Mutational analysis of a nanobody designed against a tail assembly chaperone

The target was the tail assembly chaperone of an unclassified Mesorhizobium.

Target sequence: MKFVLTKEYRYWWPVKIERPDPVNPGKWQVQSYMHEFVGVSEDEAKALNKEIEALSTAEEKRAHEHDLLIKASRNWRDVIDDDKNAVEFTEELLRQALQDTWYRVGLYNAYASSLASPAARKGN

Starting nanobody, numbered sequentially along the chain: QVQLVESGGGLVQAGGSLRLSCAASERTFNIVAMGWFRQAPGKEREFVAAINLVVGSTDYADSVKGRFTISRDNNKNTISLQMNSLKPEDTAVYYCAAQTYKVYEGLIYFEYHWGQGTQVTVSS

Structure prediction before any mutation:
């Protein structure tokens, strides 16, 4: 198919989160859901980084250190609470989830894997 | 950083089978793909097979499709390459490769890591 130049490129991608299994000590469990990413241009990413670096305190910088993932995110599905009810996507809930190291590693891995071309054949 | 340990190479007759393994060491949380490349004497290194560790999708060079199978061990950053119906043309040093990422100035950059290689020799 032909290349389509679009203002906003959105796509769904799986996220796998590896956590300690509360039932089986020393073992890991995998939780998964679908995340909707959007393309972030090089200029947008650099501008965001500049804004973060211009913040006056270390505490402000830490509050925004994951803003790349926030900017690249639009929605999710298959996310549930303790009562198994669907949880609607919001930027606030994503920021809260990103405080969890297991979730954050999973989301960064998913985002990075979505940018890694499967057809790139490296010989060098 | 990431160390890749290969095993399973050797000498085999044409038509035979061989299974290669590769285990990634520490700092495995940011590996997004692993795979195999090979290099015969006097030739350029060529792609053989890869697996995306997040999605689980696989890719193969045309020359090995239907004969080679890449797989991963659940709960480990270990991959295997089952090589069936081996031909003298498959004779090469086989290198395990891993693709990691880092975040720098709001951008995702990929890094490639290589094992030491294991010799596969297919006799007529």
């Amino acid at each position: 198919m032909k290349f389509v130049l679009t203002k906003e490129y959105r796509y769904w991608w799986p996220v796998k989160i590896e956590r300690p299994d509360p039932v089986n000590p020393g073992k890991w469990q995998v939780q998964s859901y679908m995340h909707e990413f959007v393309g972030v241009s090089e200029d947008e990413a650099k501008a965001l980084n500049k804004e973060i670096e211009a913040l006056s305190t270390a505490e402000e910088k830490r509050a925004h250190e994951h803003d790349l993932l926030i900017k690249a995110s639009r929605n999710w599905r298959d996310v549930i609470d303790d009562d198994k009810n669907a949880v609607e996507f919001t930027e606030e809930l994503l920021r809260q989830a990103l405080q969890d190291t297991w979730y954050r590693v999973g989301l960064y891995n998913a985002y990075a894997s979505s940018l890694a071309s499967p057809a790139a054949r490296k010989g060098n | 950083q990431v160390q890749l340990v290969e095993s399973g190479g050797g000498l085999v007759q044409a038509g035979g089978s061989l299974r290669l393994s590769c285990a990634a060491s520490e700092r495995t949380f940011n590996i997004v793909a692993m795979g195999w490349f090979r290099q015969a004497p006097g030739k350029e290194r060529e792609f053989v097979a890869a697996i995306n560790l997040v999605v689980g999708s696989t890719d193969y060079a045309d020359s090995v499709k239907g004969r080679f199978t890449i797989s991963r061990d659940n709960n480990k950053n270990t991959i295997s390459l089952q090589m069936n119906s081996l031909k003298p043309e498959d004779t090469a040093v086989y290198y395990c490769a891993a693709q990691t990422y880092k975040v720098y100035e709001g951008l995702i950059y990929f890094e490639y890591h290589w094992g030491q290689g294991t010799q596969v020799t297919v006799s007529s």

Nothing was measured in the laboratory, and all structures and effects on binding were computed predictions.

In round 1, the nanobody mutation Tyr101→Leu scored far below the parent sequence, meaning the best design up to that point. In CDR3, the tyrosine had rested against the target's helical Tyr108, Asn109 and Ala112 and hydrogen-bonded to both the side chain and backbone of Asn109. The mutant could not be placed reliably on the target, perhaps because leucine offers neither an aromatic face nor a polar group.

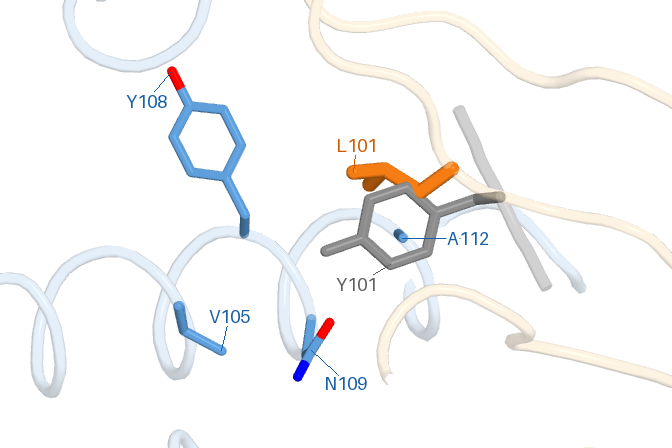
Tyr101→Leu, with the old side chain in gray, the new one in orange, and target Val105, Tyr108, Asn109 and Ala112 in blue. Dashes in these pictures mark polar contacts in a single prediction; the discussion ignores those that don't recur across predictions.

Round 2 tested Ile108→Pro in CDR3, and predicted affinity was far lower. The isoleucine had lain on a hydrophobic patch formed by target Tyr111, Ala112 and Leu115, and no dependable complex emerged without it. Proline has less reach and constrains the backbone, either of which could have spoiled the fit.

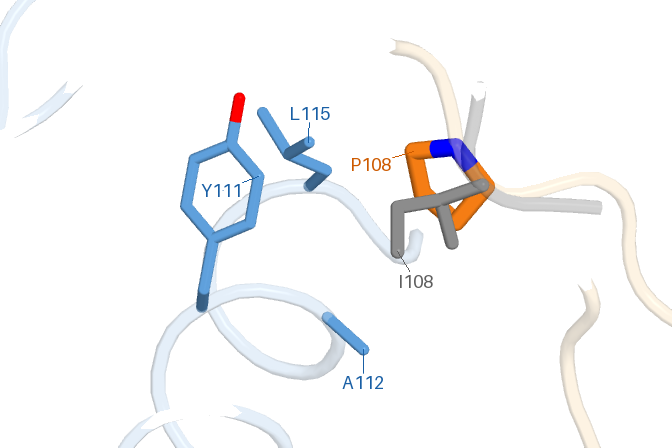
Ile108→Pro beside target Tyr111, Ala112 and Leu115.

With Leu107→Met in round 3, predicted affinity was essentially unchanged. The CDR3 leucine had contacted target Glu42 and Ala45, whereas methionine only grazed Ala45 and Leu68, and binder Arg72 came near the similarly charged target Lys16. The position appeared to tolerate another flexible hydrophobic residue without benefit, and leucine was retained.

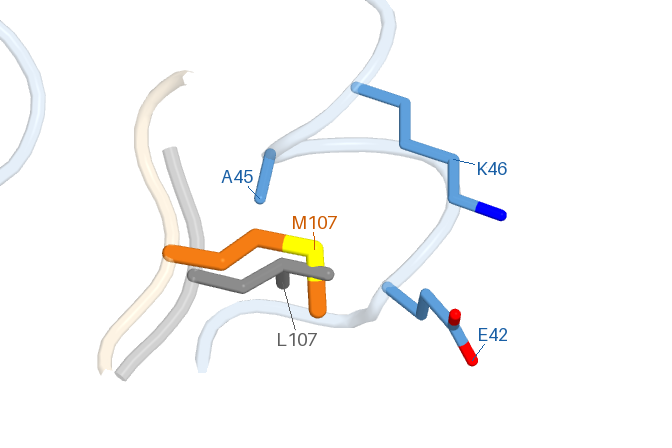
Leu107→Met with target Glu42, Ala45 and Lys46.

Val32→Tyr, the CDR1 mutation of round 4, scored below the parent sequence. Valine had sat against target Ser113, while the mutant's binding mode was uncertain. A large ring may have been difficult to accommodate so close to the target helix.

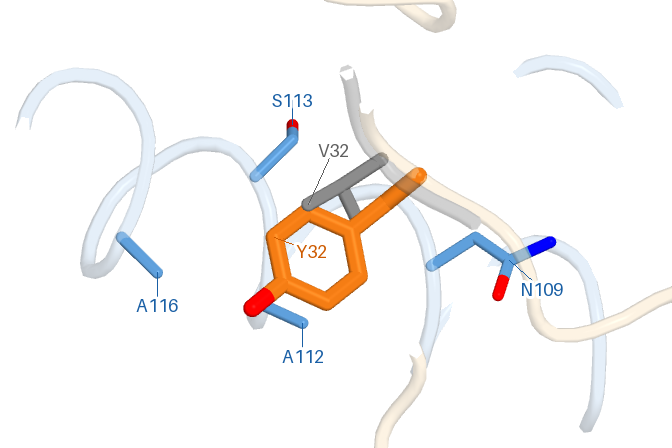
Val32→Tyr near target Asn109, Ala112, Ser113 and Ala116.

Round 5 tried Val32→Gln, which lowered predicted affinity. No trustworthy arrangement replaced the one in which valine met target Ser113. Since glutamine and tyrosine are both longer and more polar than valine, the two results suggested a preference for a compact, nonpolar side chain.

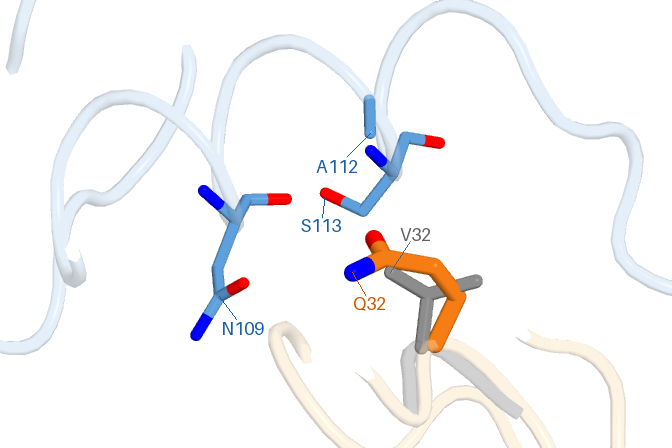
Val32→Gln near target Asn109, Ala112 and Ser113.

In round 6, Tyr101→Lys gave a far lower predicted affinity, and the complex could not be modelled with confidence. Lysine can donate hydrogen bonds, but its flexible, charged side chain was probably a poor substitute for a ring that covered target Tyr108 and Ala112 while holding a polar group at Asn109.

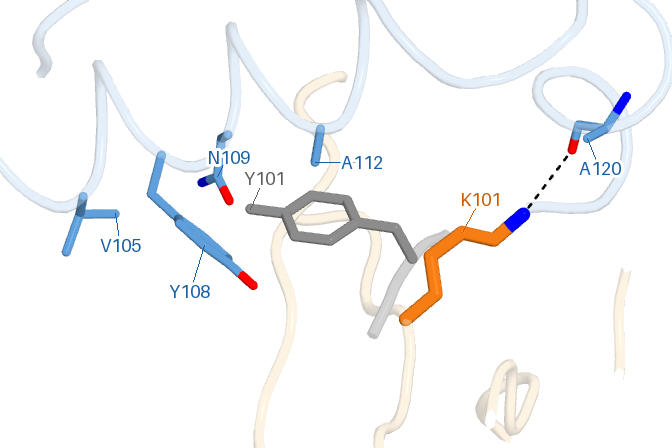
Tyr101→Lys with target Val105, Tyr108, Asn109, Ala112 and Ala120.

Round 7 combined Val55→Ile + Gly106→Phe + Ile108→Thr and scored far below the parent sequence. Val55 in CDR2 had contacted target Trp13 and Pro14, Gly106 in CDR3 had skimmed target Ala45, Asn49 and Leu68, and Ile108 had occupied the hydrophobic patch. Crowding by phenylalanine and the polarity of threonine were plausible causes, but with simultaneous changes and no reliable structure, none could be singled out.

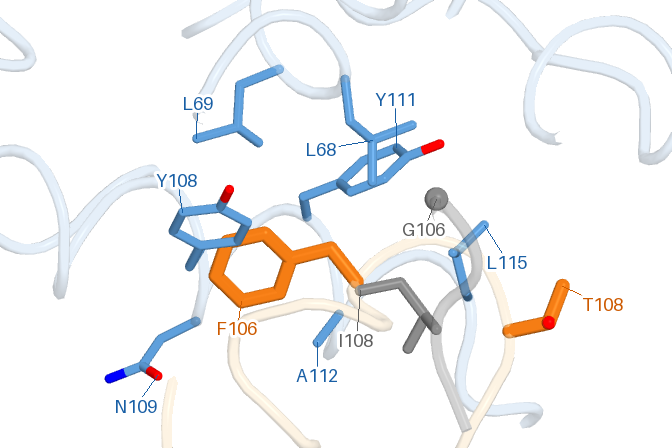
Gly106→Phe + Ile108→Thr, superimposed on the earlier design's pose, with target Leu68, Leu69, Tyr108, Asn109, Tyr111, Ala112 and Leu115.

For Val54→Thr + Gly106→Ala + Ile108→Pro, in round 8, predicted affinity was far lower. Val54 in CDR2 had made a backbone hydrogen bond to target Lys16 and nestled against Asn109, Ala110 and Ser113, but the mutant's contacts could not be established. Because the proline alone had caused a large drop, the round revealed little about the other two mutations.

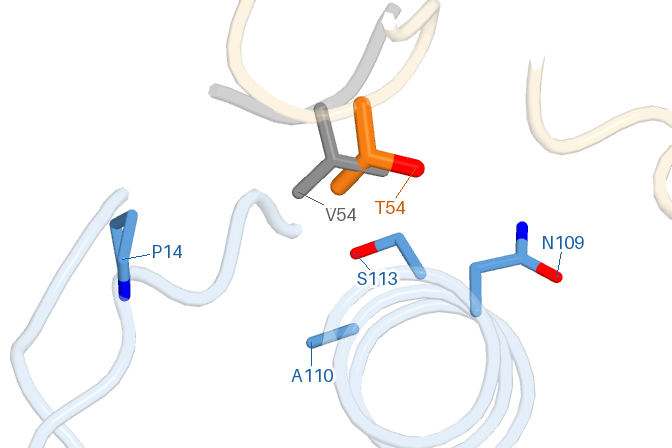
Val54→Thr among target Pro14, Asn109, Ala110 and Ser113.

Round 9 introduced Val54→Thr + Val103→Gly + Ile108→Leu, which scored far below the parent sequence and yielded no convincing complex. The mutations made binder position 54 more polar, removed the CDR3 side chain at 103 that had leaned on target Tyr108, and altered the branching of the residue on the hydrophobic patch. Any of these could have loosened the packing.

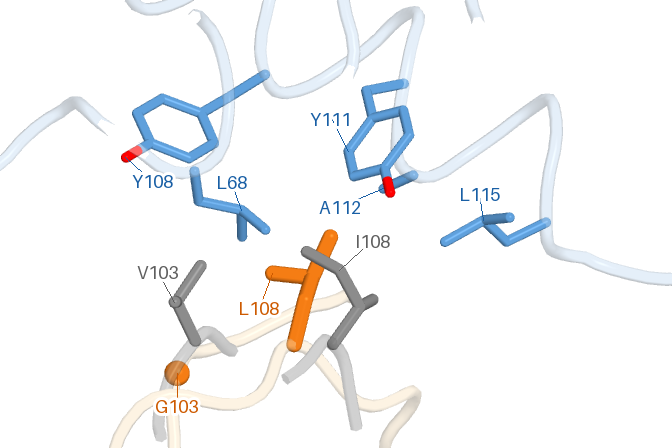
Ile108→Leu + Val103→Gly, superimposed on the earlier design's pose, with target Leu68, Tyr108, Tyr111, Ala112 and Leu115.

Phe29→Tyr scored about level with the parent sequence in round 10 and was not adopted. Either CDR1 residue lay against target Val105 and formed a backbone hydrogen bond to Asn109. The added hydroxyl apparently found nothing useful to do.

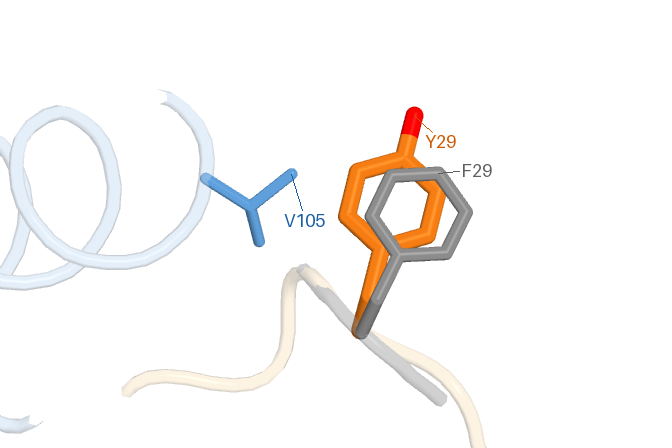
Phe29→Tyr beside target Val105.

In round 11, Tyr101→Val lowered predicted affinity sharply and left the nanobody's placement unresolved. Valine presumably could not span target Tyr108, Asn109 and Ala112, and its side chain cannot form hydrogen bonds. Together with leucine and lysine, it pointed to a need for a large ring bearing a polar group.

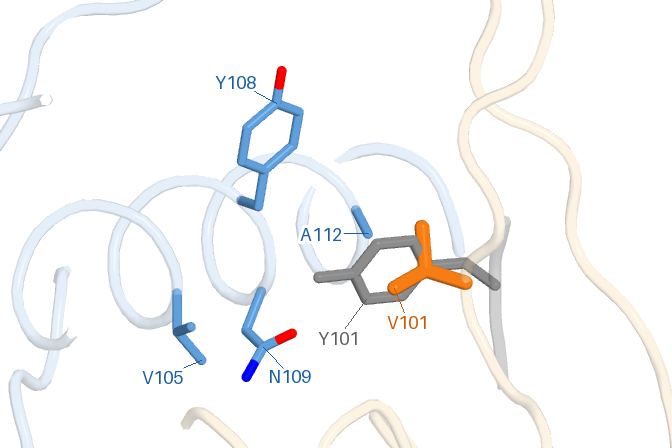
Tyr101→Val with target Val105, Tyr108, Asn109 and Ala112.

Round 12 examined Phe110→Asp in CDR3, which scored far below the parent sequence. Phenylalanine had covered target Ala112, Leu115 and Ala116, and the mutant had no well-defined binding mode. That nonpolar surface offers nothing to compensate for stripping water from a carboxylate, which, along with the loss of the ring, probably explained the result.

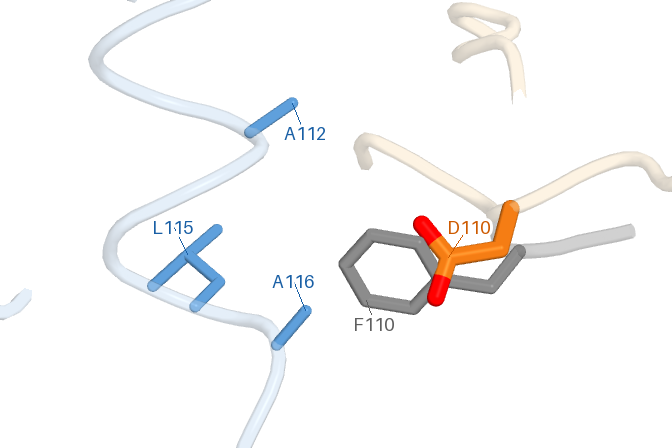
Phe110→Asp facing target Ala112, Leu115 and Ala116.

Glu105→Arg, in round 13, made no appreciable difference to predicted affinity. The CDR3 glutamate had only brushed target Ala45, Lys46 and Asn49, and arginine made similarly marginal contact with Asn49 and Glu53. The sign of the charge seemed to matter little here, and the starting nanobody remained the parent sequence.

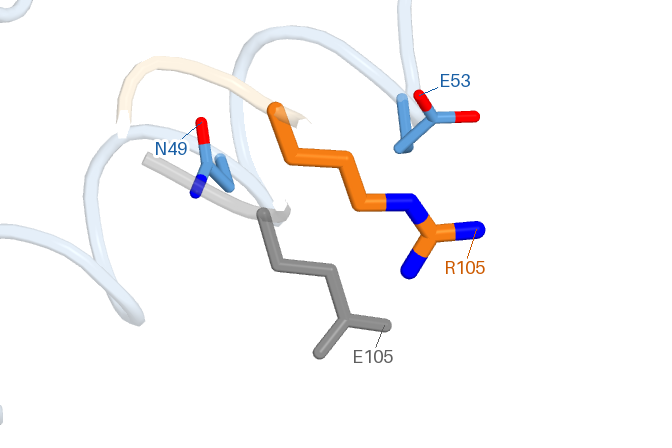
Glu105→Arg near target Asn49 and Glu53.

Round 14 tested Glu105→Tyr, and predicted affinity was higher. Where glutamate had hardly engaged the target, tyrosine settled against its Ile52, Glu53, Lys61 and Glu65 and made a backbone hydrogen bond to Asn49. Binder Tyr104 gained packing and a hydrogen bond with target Glu53, while binder Leu107 exchanged its contact with target Glu42 for one with Asn49. The ring probably suited this helical surface because it could lie across both the isoleucine and the aliphatic stems of the charged residues. The mutation was carried forward.

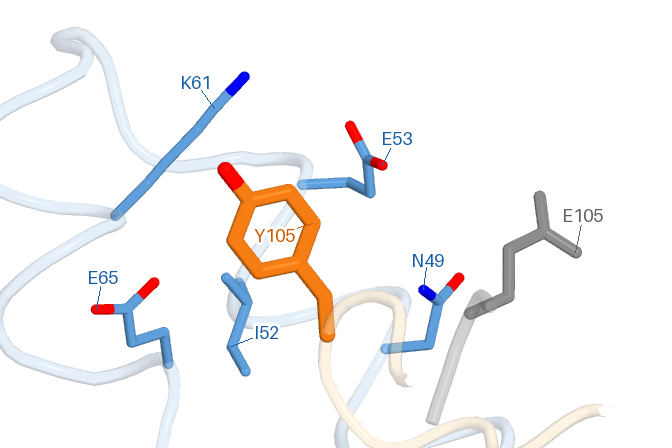
Glu105→Tyr, with the old binder superimposed on the new pose, among target Asn49, Ile52, Glu53, Lys61 and Glu65.

In round 15, Tyr101→Trp scored below the new parent sequence and was set aside. Tryptophan preserved the packing against target Tyr108, Asn109 and Ala112 and the hydrogen bond to the Asn109 side chain, but lost the one to its backbone. Binder Ile108 gained contact with target Tyr108, whereas binder Tyr104 let go of target Glu53, and framework Trp114 of target Gly123. The indole thus seemed to fill much of the tyrosine's role, at some cost to the fit elsewhere.

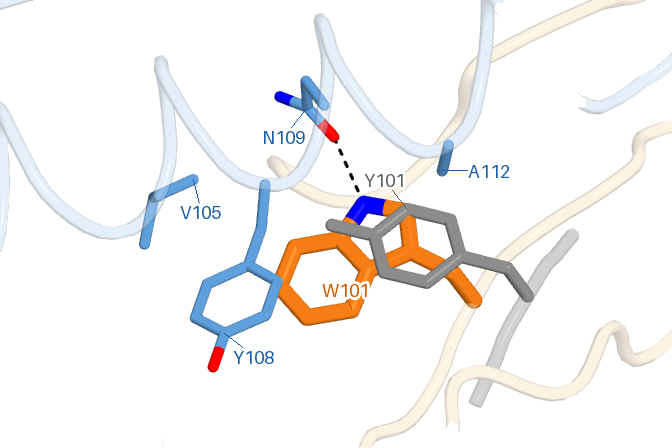
Tyr101→Trp with target Val105, Tyr108, Asn109 and Ala112.

Round 16 combined Gln99→Leu + Tyr101→Trp + Val103→Leu, all in CDR3, and scored above the parent sequence. Gln99 had scarcely reached target Ala116 and Ala120, whereas leucine rested against Ala120, a reasonable match of nonpolar surfaces. Trp101 contacted target Tyr108 and Ala112 and hydrogen-bonded to Asn109, and Leu103 kept the valine's contact with target Tyr108, which binder Ile108 now also touched. In CDR1, Arg27 gained a salt bridge to target Glu18 and contact with Trp28. Since tryptophan alone had lowered predicted affinity, one or both leucines apparently made the difference, although whether tryptophan helped in their presence was untested. All three mutations were carried forward.

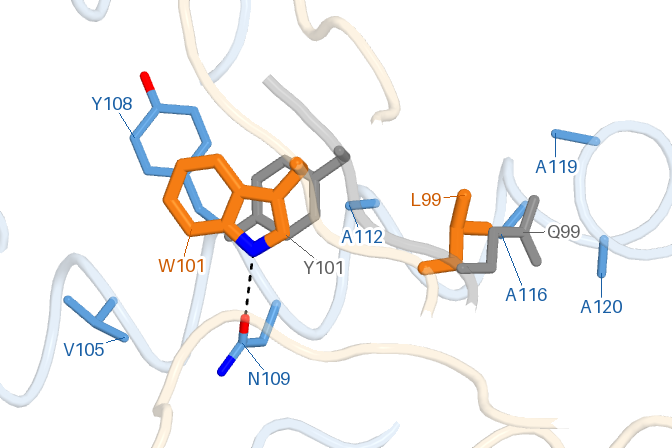
Tyr101→Trp + Gln99→Leu with target Val105, Tyr108, Asn109, Ala112, Ala116, Ala119 and Ala120.

With Arg27→Met in round 17, predicted affinity was lower. The salt bridge to target Glu18 and the packing against Trp28 disappeared, and methionine found no lasting partner, although binder Phe29 regained contact with target Val105. The result was consistent with a useful charge pairing, and arginine was kept.

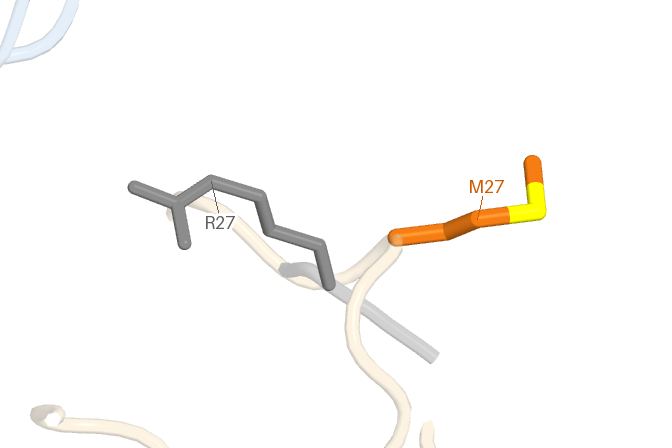
Arg27→Met, with the old binder superimposed on the new pose and no target residue near enough to be drawn.

Round 18 introduced Tyr109→Lys in CDR3, which scored above the parent sequence and was adopted. Neither residue made persistent contact with the target, so the contacts did not explain the gain.

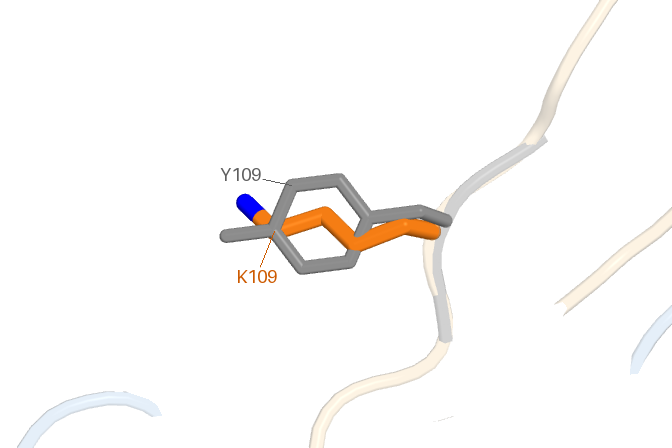
Tyr109→Lys, with no target residue near enough to be drawn.

The best design overall carried Gln99→Leu + Tyr101→Trp + Val103→Leu + Glu105→Tyr + Tyr109→Lys. Its predicted affinity was far higher than that of the starting nanobody, and its interface was modelled with confidence.

Final sequence: QVQLVESGGGLVQAGGSLRLSCAASERTFNIVAMGWFRQAPGKEREFVAAINLVVGSTDYADSVKGRFTISRDNNKNTISLQMNSLKPEDTAVYYCAALTWKLYYGLIKFEYHWGQGTQVTVSS

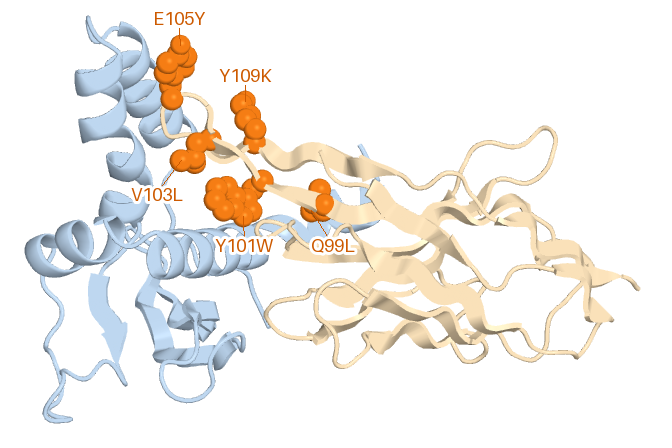
The final complex, with the target in pale blue, the binder in pale orange and the side chains that differ from the start as orange spheres.

Taken together, the predictions favored a binder whose CDR3 covered the target's helical face from Tyr108 to Ala120 with aromatic and aliphatic side chains. Binder position 101 called for a ring able to hydrogen-bond to target Asn109, either tyrosine or, alongside Leu99 and Leu103, tryptophan. Binder Ile108 and Phe110 suited the nonpolar surface around target Ala112. Tyrosine at binder position 105 extended the interface onto target Ile52, Glu53 and Lys61, which neither charged residue had achieved, and lysine was preferred to tyrosine at binder position 109 for no evident structural reason.

Outside CDR3, the predictions favored a compact valine at binder position 32 and arginine over methionine at 27, although that salt bridge was not among the final design's contacts. Binder Val54 and Val55 stayed against the target strand bearing Trp13, Pro14 and Lys16. Framework Phe37, Phe47, Asp59 and Tyr60 held target Arg121 to Gly123, including a salt bridge from Asp59 to Arg121, but were never mutated. The changes to avoid, according to the predictions, were nonaromatic residues at binder position 101, proline at 108, aspartate at 110 and longer, more polar side chains at 32.